A methionine on a helix, neighboring the exposed edge of a strand, marks this site on an HTH asnC-type domain-containing protein from Pseudomonadota. The binder is an antibody Fv. All structures and outcomes here are computed, and none is confirmed by experiment.

Target: MIINNDMDQFDLKILKIIQVNNKITSETLAREVGLSSSACQRRINSMRKKKIIEKDVSILSRNKLDRNITIIVQVLSEKEGVEHDVQFKKTMFQAPEVMQCYYITGDYDYVLITTFKDMSEYEKFTRKYFLDNPNIKRFNSMVVMNKVKESLAIPVN

Starting Fv: VH: QVQLVQSGAEVKKPGASVKVSCKASGYTFTSSSINWVRQAPGQGLEWMGDIRILDDKKQYDKKFQGRVTMTRDTSISTAYMELSRLRSDDTAVYYCARNNFMTSDRYGLDVWGQGTTVTVSS VL: DIQMTQSPSFLSASVGDRVTITCRASQGISYSLAWYQQKPEKAPKRLIYAASRLQSGVPSRFSGSGSGTEFTLTISSLQPEDFATYYCQQMYSTPRTFGQGTKLEIK

In silico complex, binder last:
Amino acid sequence: MIINNDMDQFDLKILKIIQVNNKITSETLAREVGLSSSACQRRINSMRKKKIIEKDVSILSRNKLDRNITIIVQVLSEKEGVEHDVQFKKTMFQAPEVMQCYYITGDYDYVLITTFKDMSEYEKFTRKYFLDNPNIKRFNSMVVMNKVKESLAIPVN
Amino acid sequence: QVQLVQSGAEVKKPGASVKVSCKASGYTFTSSSINWVRQAPGQGLEWMGDIRILDDKKQYDKKFQGRVTMTRDTSISTAYMELSRLRSDDTAVYYCARNNFMTSDRYGLDVWGQGTTVTVSS
Amino acid sequence: DIQMTQSPSFLSASVGDRVTITCRASQGISYSLAWYQQKPEKAPKRLIYAASRLQSGVPSRFSGSGSGTEFTLTISSLQPEDFATYYCQQMYSTPRTFGQGTKLEIK
Repeated sequence: MIINNDMDQFDLKILKIIQVNNKITSETLAREVGLSSSACQRRINSMRKKKIIEKDVSILSRNKLDRNITIIVQVLSEKEGVEHDVQFKKTMFQAPEVMQCYYITGDYDYVLITTFKDMSEYEKFTRKYFLDNPNIKRFNSMVVMNKVKESLAIPVN
Repeated sequence: QVQLVQSGAEVKKPGASVKVSCKASGYTFTSSSINWVRQAPGQGLEWMGDIRILDDKKQYDKKFQGRVTMTRDTSISTAYMELSRLRSDDTAVYYCARNNFMTSDRYGLDVWGQGTTVTVSS
Repeated sequence: DIQMTQSPSFLSASVGDRVTITCRASQGISYSLAWYQQKPEKAPKRLIYAASRLQSGVPSRFSGSGSGTEFTLTISSLQPEDFATYYCQQMYSTPRTFGQGTKLEIK
């Protein structure tokens, strides 16, 4: 079985497990994969060096940290142009309320995934980044009522 | 077709209360706030208050605090304004108007009801 | 409370004229201002939101400008259907105050 960058079936099985549980012990991982603990560790280290595993982060409880609402925002720019797009992307990259910013196809130029304590914080955010920005033609926000699924996991074959 | 349709005209005596309804259609009711604005005969527009439909948050102008109650029923997409202890100077046309606060349209009231005439006389 | 002052209170003009109505806020409101047109016995109709954004379906002869404390509604070539009363409204803070109105009459 061949995928890319000289990975084998053991590498894929390790990736399937650790993308869901990065706190699994080396002994448990080794047993589930069918390798020694040292072999699993060497393969994980190699995949980190190759950037197959790009980073390790913790996923935080938003409600316990008073980030009570998630809002999806669609943004349409007033003008097409590389310079306006570069500045907006930089501003969104630096905005702590913006967890993701996607440049998209379709009727809008960007989709933002944002988080706030309350609607007052959302209103301040829109004043700072949209009301005061004449290059924003339109924005449309959708409150997330229920997070049915929110995962960073990808299919690993 | 985004619409706000209000209840009919009312004639009341001083000291009574009035409750005006505002039924929304053609959009997601919870994405808005409903504002209540009145206009006395020959006068300008006067903002009374609003209600954010999503979380039932209410804001009233101080002039009406203690006499006005704004409510909503999301199951029938309807907002209500109740004004108590009516006086003759409460005679006015009462409008409901949408603030589409989840969009850039929030910087104004984009859709208005037809108005409800409330007459307070002895 | 933020007070909104319109000028003039009354304006007499002819069809084809260019007219300008101003609105002044007692403190800064950024771009959080709307303009409305109201004809006798009718509900107000929004013309402009966010100081300069034209409402869909409103003729392009209407335009808005300004930010902070000074705002202008301009009608570039007055038409017979434009004789009405015009209001500004700030949406920056509560109460969401209106200007006193400008009645535009035929000369």

Binder residues carry H: or L: for the heavy or light chain, target residues have no prefix, and numbering is sequential along each chain. Each round is compared with the parent sequence, the best design so far, which changes only where stated.

## Round 1: H:Thr103

In CDR-H3, H:Thr103 rests against Asn140 on the target's strand. What does phenylalanine in its place do?

Prediction: The variant is predicted to bind far worse, with no reliable placement. The ring may be too bulky here.

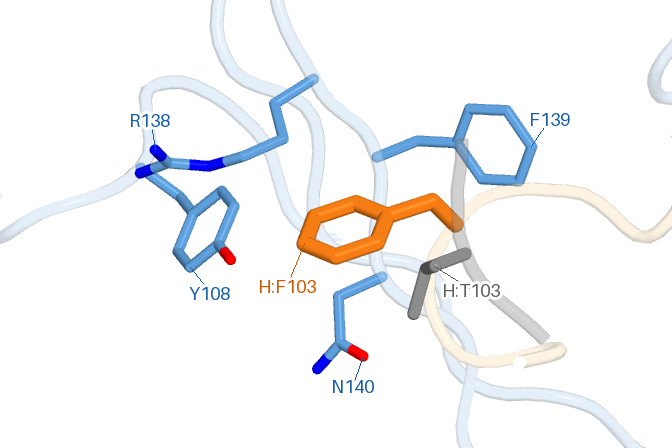
Phenylalanine (orange) in place of H:Thr103 (gray), overlaid on the parent pose, with target residues including Phe139 and Asn140 in blue. Dashes in these pictures mark polar contacts in a single prediction; only those that persist from model to model count as bonds in the text.

## Round 2: H:Ser104

H:Ser104 touches Arg138 and Phe139 and hydrogen-bonds to the latter's backbone. Can glycine take its place?

Prediction: Binding is predicted to be much weaker, and the pose is uncertain. Losing the hydroxyl and loosening the loop probably undermine the strand pairing.

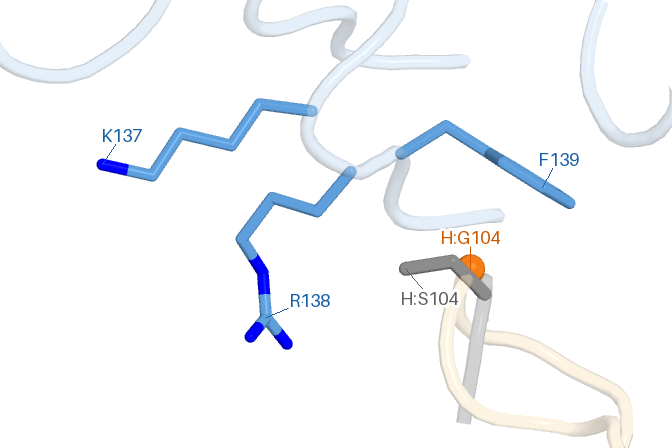
Glycine in place of H:Ser104, beside Lys137, Arg138 and Phe139.

## Round 3: H:Arg106 and H:Tyr107

H:Arg106 contacts Glu123 and hydrogen-bonds to Thr126, while H:Tyr107 lies against Leu131 and Phe139. What about serine and phenylalanine in their respective places?

Prediction: The pair is predicted to be neutral. Serine only grazes Phe139, while phenylalanine keeps the ring's contacts. New hydrogen bonds elsewhere, to Ser120 and Arg127, may offset lost packing.

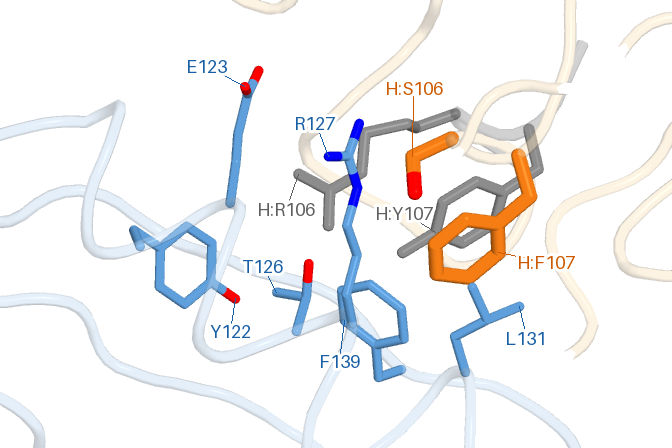
Serine in place of H:Arg106 and phenylalanine in place of H:Tyr107, near Glu123, Leu131 and Phe139.

## Round 4: H:Met102 and L:Tyr92

H:Met102 nestles among Ile71, Met119, Tyr122 and Val143, its backbone bonded to Ser141. In CDR-L3, L:Tyr92 contacts Arg127. How do isoleucine in place of H:Met102 and aspartate in place of L:Tyr92 fare?

Prediction: They underperform severely in silico, giving no dependable pose. Isoleucine's branching may fit poorly, but either substitution could be responsible.

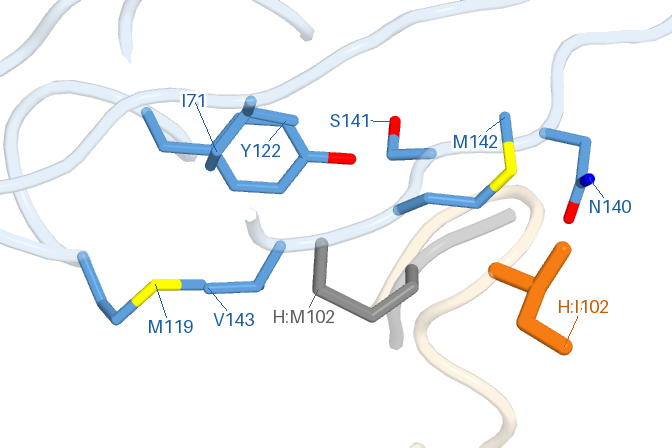
Isoleucine in place of H:Met102, overlaid on the parent pose near Met119, Tyr122 and Val143.

## Round 5: L:Tyr31 and L:Arg53

L:Tyr31 in CDR-L1 touches Leu131, and L:Arg53 in CDR-L2 bonds to Glu78 and the Ile136 backbone. What happens with tryptophan and leucine in their respective places?

Prediction: The pair is predicted to destabilize the complex greatly, leaving its geometry unresolved. Added bulk or the lost Glu78 salt bridge could explain this.

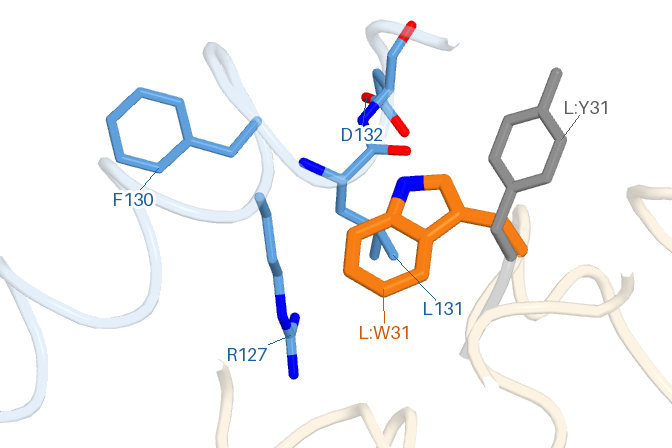
Tryptophan in place of L:Tyr31, overlaid on the parent pose near Leu131 and Asp132.

## Round 6: H:Tyr107

How does aspartate do in place of H:Tyr107, whose ring meets Leu131 and Phe139?

Prediction: It is predicted to be strongly deleterious, and no convincing pose emerges. These hydrophobic neighbors probably cannot repay the cost of stripping water from a carboxylate.

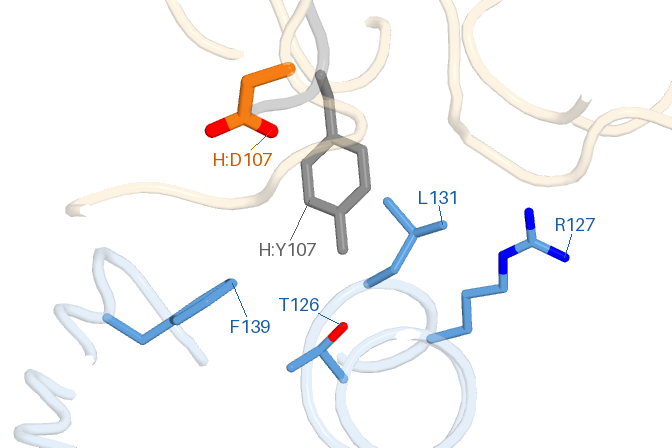
Aspartate in place of H:Tyr107, overlaid on the parent pose near Leu131 and Phe139.

## Round 7: H:Tyr107 and L:Tyr92

What about valine in place of H:Tyr107 on that same patch, with glutamate in place of L:Tyr92, which contacts Arg127?

Prediction: The variant is predicted to bind about equally well. Valine only brushes Leu131, and L:Tyr31 loses that contact, but glutamate forms a salt bridge with Arg127. Gain and loss may cancel.

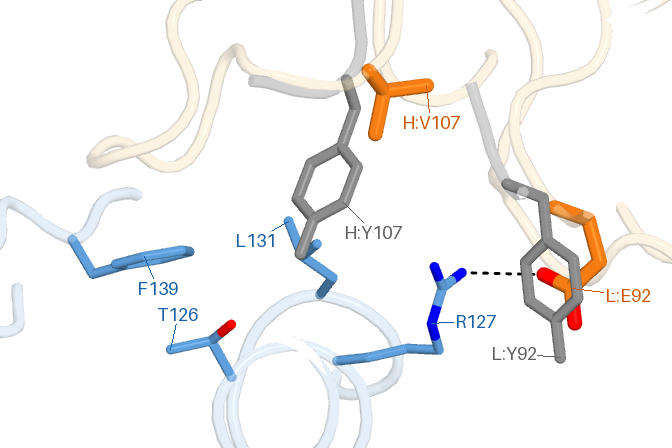
Valine in place of H:Tyr107 and glutamate in place of L:Tyr92, near Arg127 and Leu131.

## Round 8: H:Met102 and H:Ser104

H:Met102 and H:Ser104 pair with the backbone of Ser141 and Phe139. What follows from valine in place of both?

Prediction: The Fv is predicted to bind far more weakly and cannot be placed reliably. Shorter reach at H:102 or the missing hydroxyl at H:104 may be the cause.

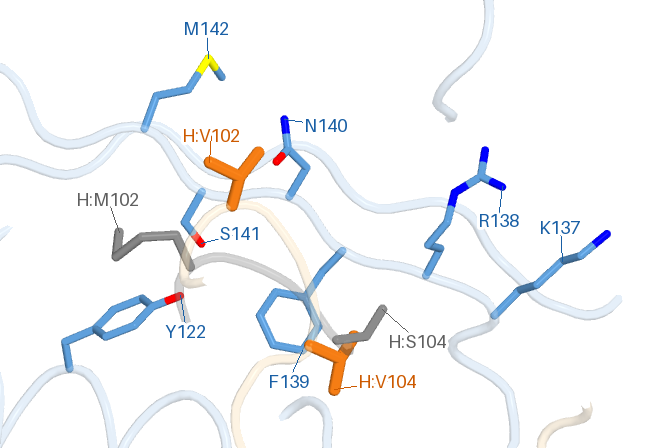
Valine in place of H:Met102 and H:Ser104, overlaid on the parent pose near Phe139 and Ser141.

## Round 9: H:Met102

What does phenylalanine do in place of H:Met102, among Ile71, Met119, Tyr122 and Val143?

Prediction: It is predicted to bind better and enters the parent sequence. The ring loses Ile71 but keeps the other neighbors and the Ser141 bonds. Nearby, H:Phe101 moves onto Tyr122, and H:Arg106 takes over the Glu123 salt bridge from H:Arg52. A rigid ring may fill this hydrophobic patch better than flexible methionine.

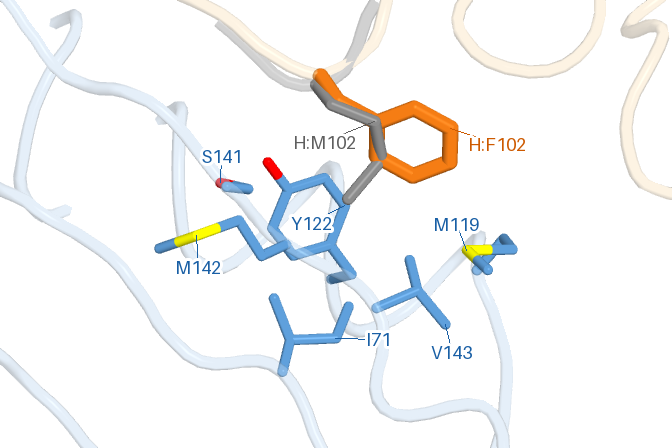
Phenylalanine in place of H:Met102, with Ile71, Met119, Tyr122 and Val143.

## Round 10: H:Phe102

H:Phe102 now lies against Met119, Tyr122 and Val143. What does tyrosine in its place change?

Prediction: The variant is predicted to bind far worse, without a trustworthy pose. The only addition is a hydroxyl, so the ring's tip probably lacks room or a polar partner.

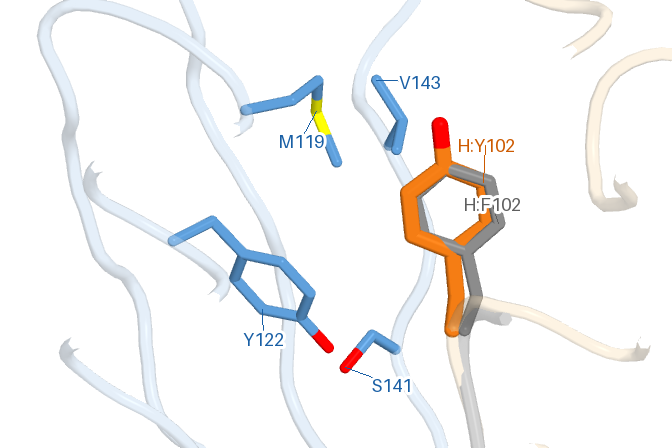
Tyrosine in place of H:Phe102, with Met119, Tyr122 and Val143.

## Round 11: H:Phe101 and L:Ser32

H:Phe101 leans on Tyr122 and Glu123, and L:Ser32 on Leu131. How do isoleucine and tryptophan fare in their respective places?

Prediction: Together they are predicted to be highly deleterious, and the placement becomes doubtful. Lost aromatic packing and crowding at Leu131 are both plausible causes.

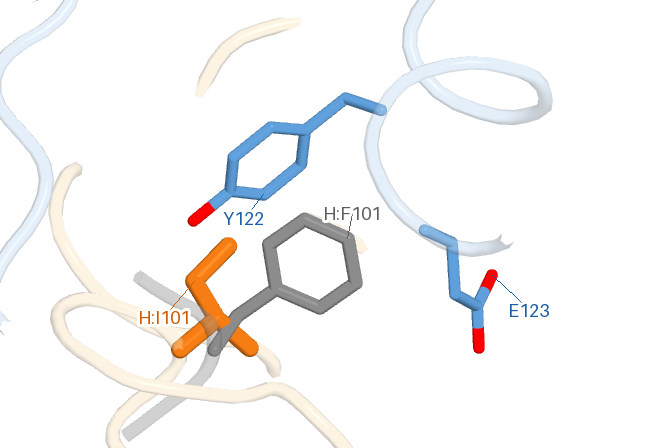
Isoleucine in place of H:Phe101, overlaid on the parent pose beside Tyr122 and Glu123.

## Round 12: H:Leu54

From CDR-H2, H:Leu54 reaches Val143. What is the effect of valine in its place?

Prediction: The variant is predicted to bind more weakly. Valine merely skims Met119, and the H:Arg106 salt bridge disappears. The shorter side chain apparently cannot reach Val143.

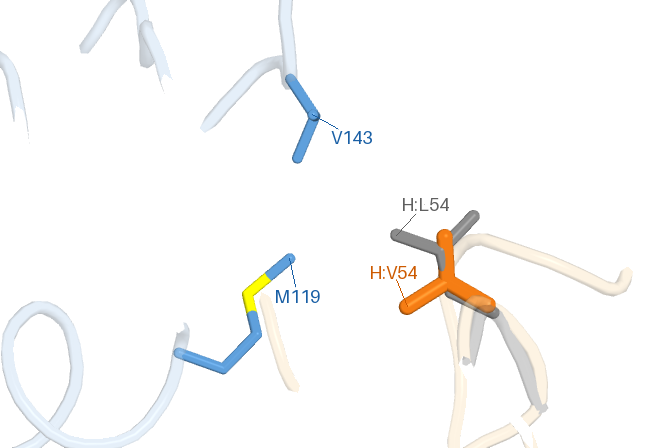
Valine in place of H:Leu54, with Met119 and Val143.

## Round 13: L:Arg96

In CDR-L3, L:Arg96 forms a salt bridge with Glu123. What happens with tyrosine in its place?

Prediction: The variant outperforms the parent sequence in silico and replaces it. Tyrosine makes no consistent target contact, while H:Arg52 regains its bridge to Glu123 and H:Arg106 loses its bond to Thr126. These contacts do not clearly explain the gain, though less positive charge near Arg127 might help.

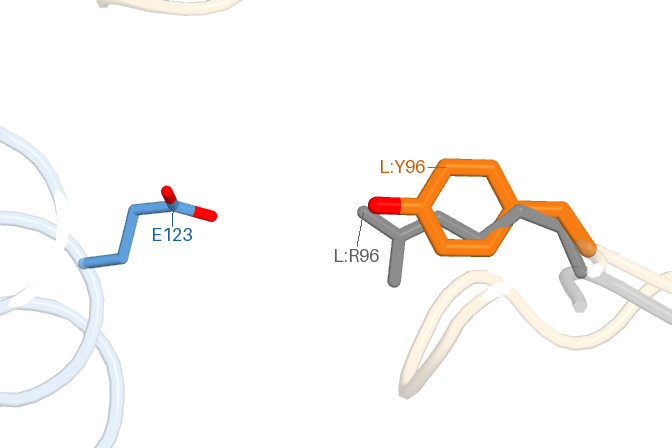
Tyrosine in place of L:Arg96, with Glu123.

## Round 14: H:Tyr107 and L:Ser32

H:Tyr107 covers Leu131 and Phe139, while L:Ser32 now just grazes Leu131. What about methionine and phenylalanine in their respective places?

Prediction: The pair is predicted to bind worse. Phenylalanine meets Arg127 and Leu131, but methionine loses Phe139, and both L:Tyr31 and L:Tyr92 lose packing. The new ring may simply displace existing contacts, though its effect is not isolated.

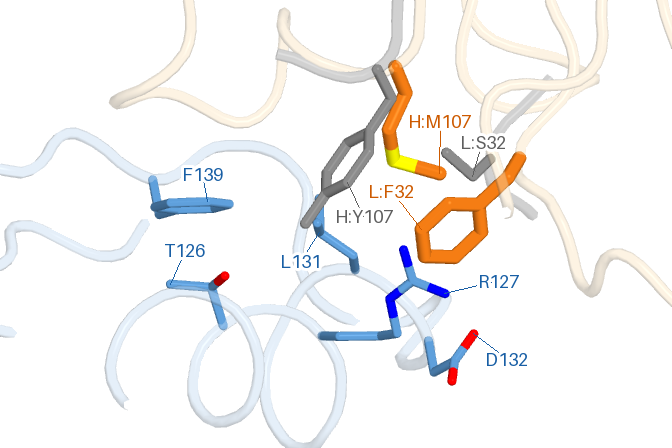
Methionine in place of H:Tyr107 and phenylalanine in place of L:Ser32, near Arg127, Leu131 and Phe139.

## Round 15: H:Arg52 and L:Ser93

H:Arg52 in CDR-H2 touches Met119 and bridges to Glu123, whereas L:Ser93 has no lasting target contact. What do phenylalanine and aspartate do in their respective places?

Prediction: They are predicted to stabilize the complex, and both join the parent sequence. The pose shifts: phenylalanine lies across Met119, Ser120 and Glu123, aspartate forms a salt bridge with Lys124, and H:Leu54 and H:Asp55 engage Met119. These gains seem to outweigh losses, including H:Phe102's contact with Tyr122, but neither substitution can be credited alone.

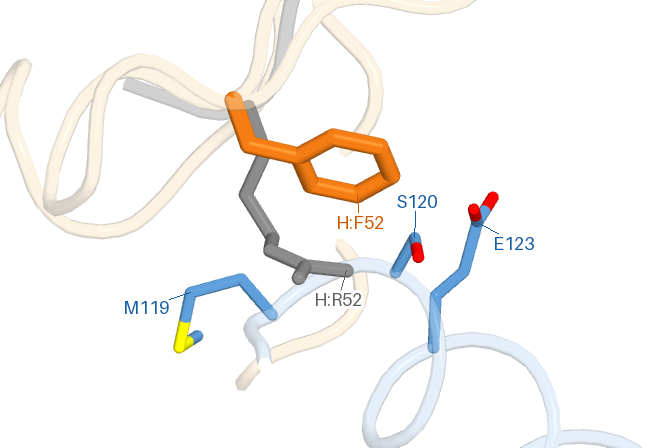
Phenylalanine in place of H:Arg52, with the earlier binder overlaid on the new pose, beside Met119, Ser120 and Glu123.

## Round 16: H:Phe102 and H:Tyr107

H:Phe102 contacts Met119, Ser141 and Val143, and H:Tyr107 now spans Thr126, Arg127, Leu131 and Phe139. How do leucine and lysine fare in their respective places?

Prediction: The variant is predicted to bind much more weakly. Leucine keeps the Ser141 bonds but trades Met119 for Tyr122. Lysine bridges to Glu123, yet loses Phe139 and sits near Arg127. Charge repulsion and lost ring packing may both contribute.

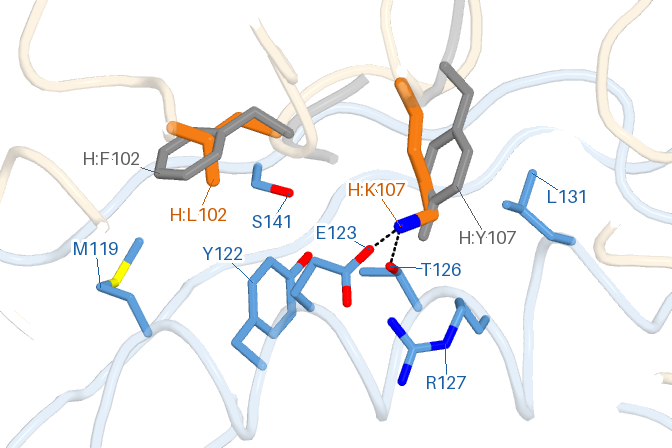
Leucine in place of H:Phe102 and lysine in place of H:Tyr107, near Met119, Glu123 and Arg127.

## What the target favors

The best design comes from round 15 and carries H:Phe52, H:Phe102, L:Asp93 and L:Tyr96. It is predicted to bind far better than the start, with moderate confidence in the modelled interface.

Final Fv: VH: QVQLVQSGAEVKKPGASVKVSCKASGYTFTSSSINWVRQAPGQGLEWMGDIFILDDKKQYDKKFQGRVTMTRDTSISTAYMELSRLRSDDTAVYYCARNNFFTSDRYGLDVWGQGTTVTVSS VL: DIQMTQSPSFLSASVGDRVTITCRASQGISYSLAWYQQKPEKAPKRLIYAASRLQSGVPSRFSGSGSGTEFTLTISSLQPEDFATYYCQQMYDTPYTFGQGTKLEIK

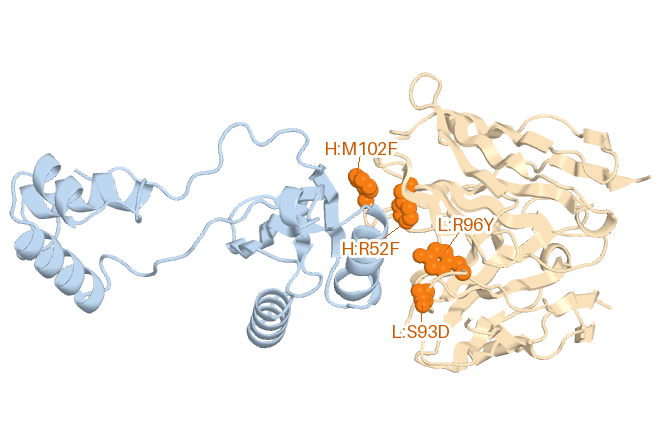
The final complex, with the target pale blue, the binder pale orange and the substituted side chains as orange spheres.

The predictions favor a CDR-H3 that pairs with the target's strand at Phe139 and Ser141. H:102 does best with phenylalanine against Met119 and Val143, followed by a compact threonine at H:103 and a hydrogen-bonding serine at H:104. An aromatic ring at H:107 suits Leu131 and Phe139, although valine is tolerated alongside L:Glu92.

Around the helix, they favor hydrophobic cover of Met119 by H:Phe52, H:Leu54 and H:Phe101, plus partners for its charges. L:Asp93 meets Lys124, and in the final pose L:Tyr96 hydrogen-bonds to Glu123 and Arg127. H:Asp50 remains near Glu123, a possible repulsion.

They disfavor tyrosine at H:102, a bulky ring at H:103, glycine at H:104 and a shorter side chain at H:54. Charge at H:107 also looks unfavorable, clearly for aspartate and less certainly for lysine.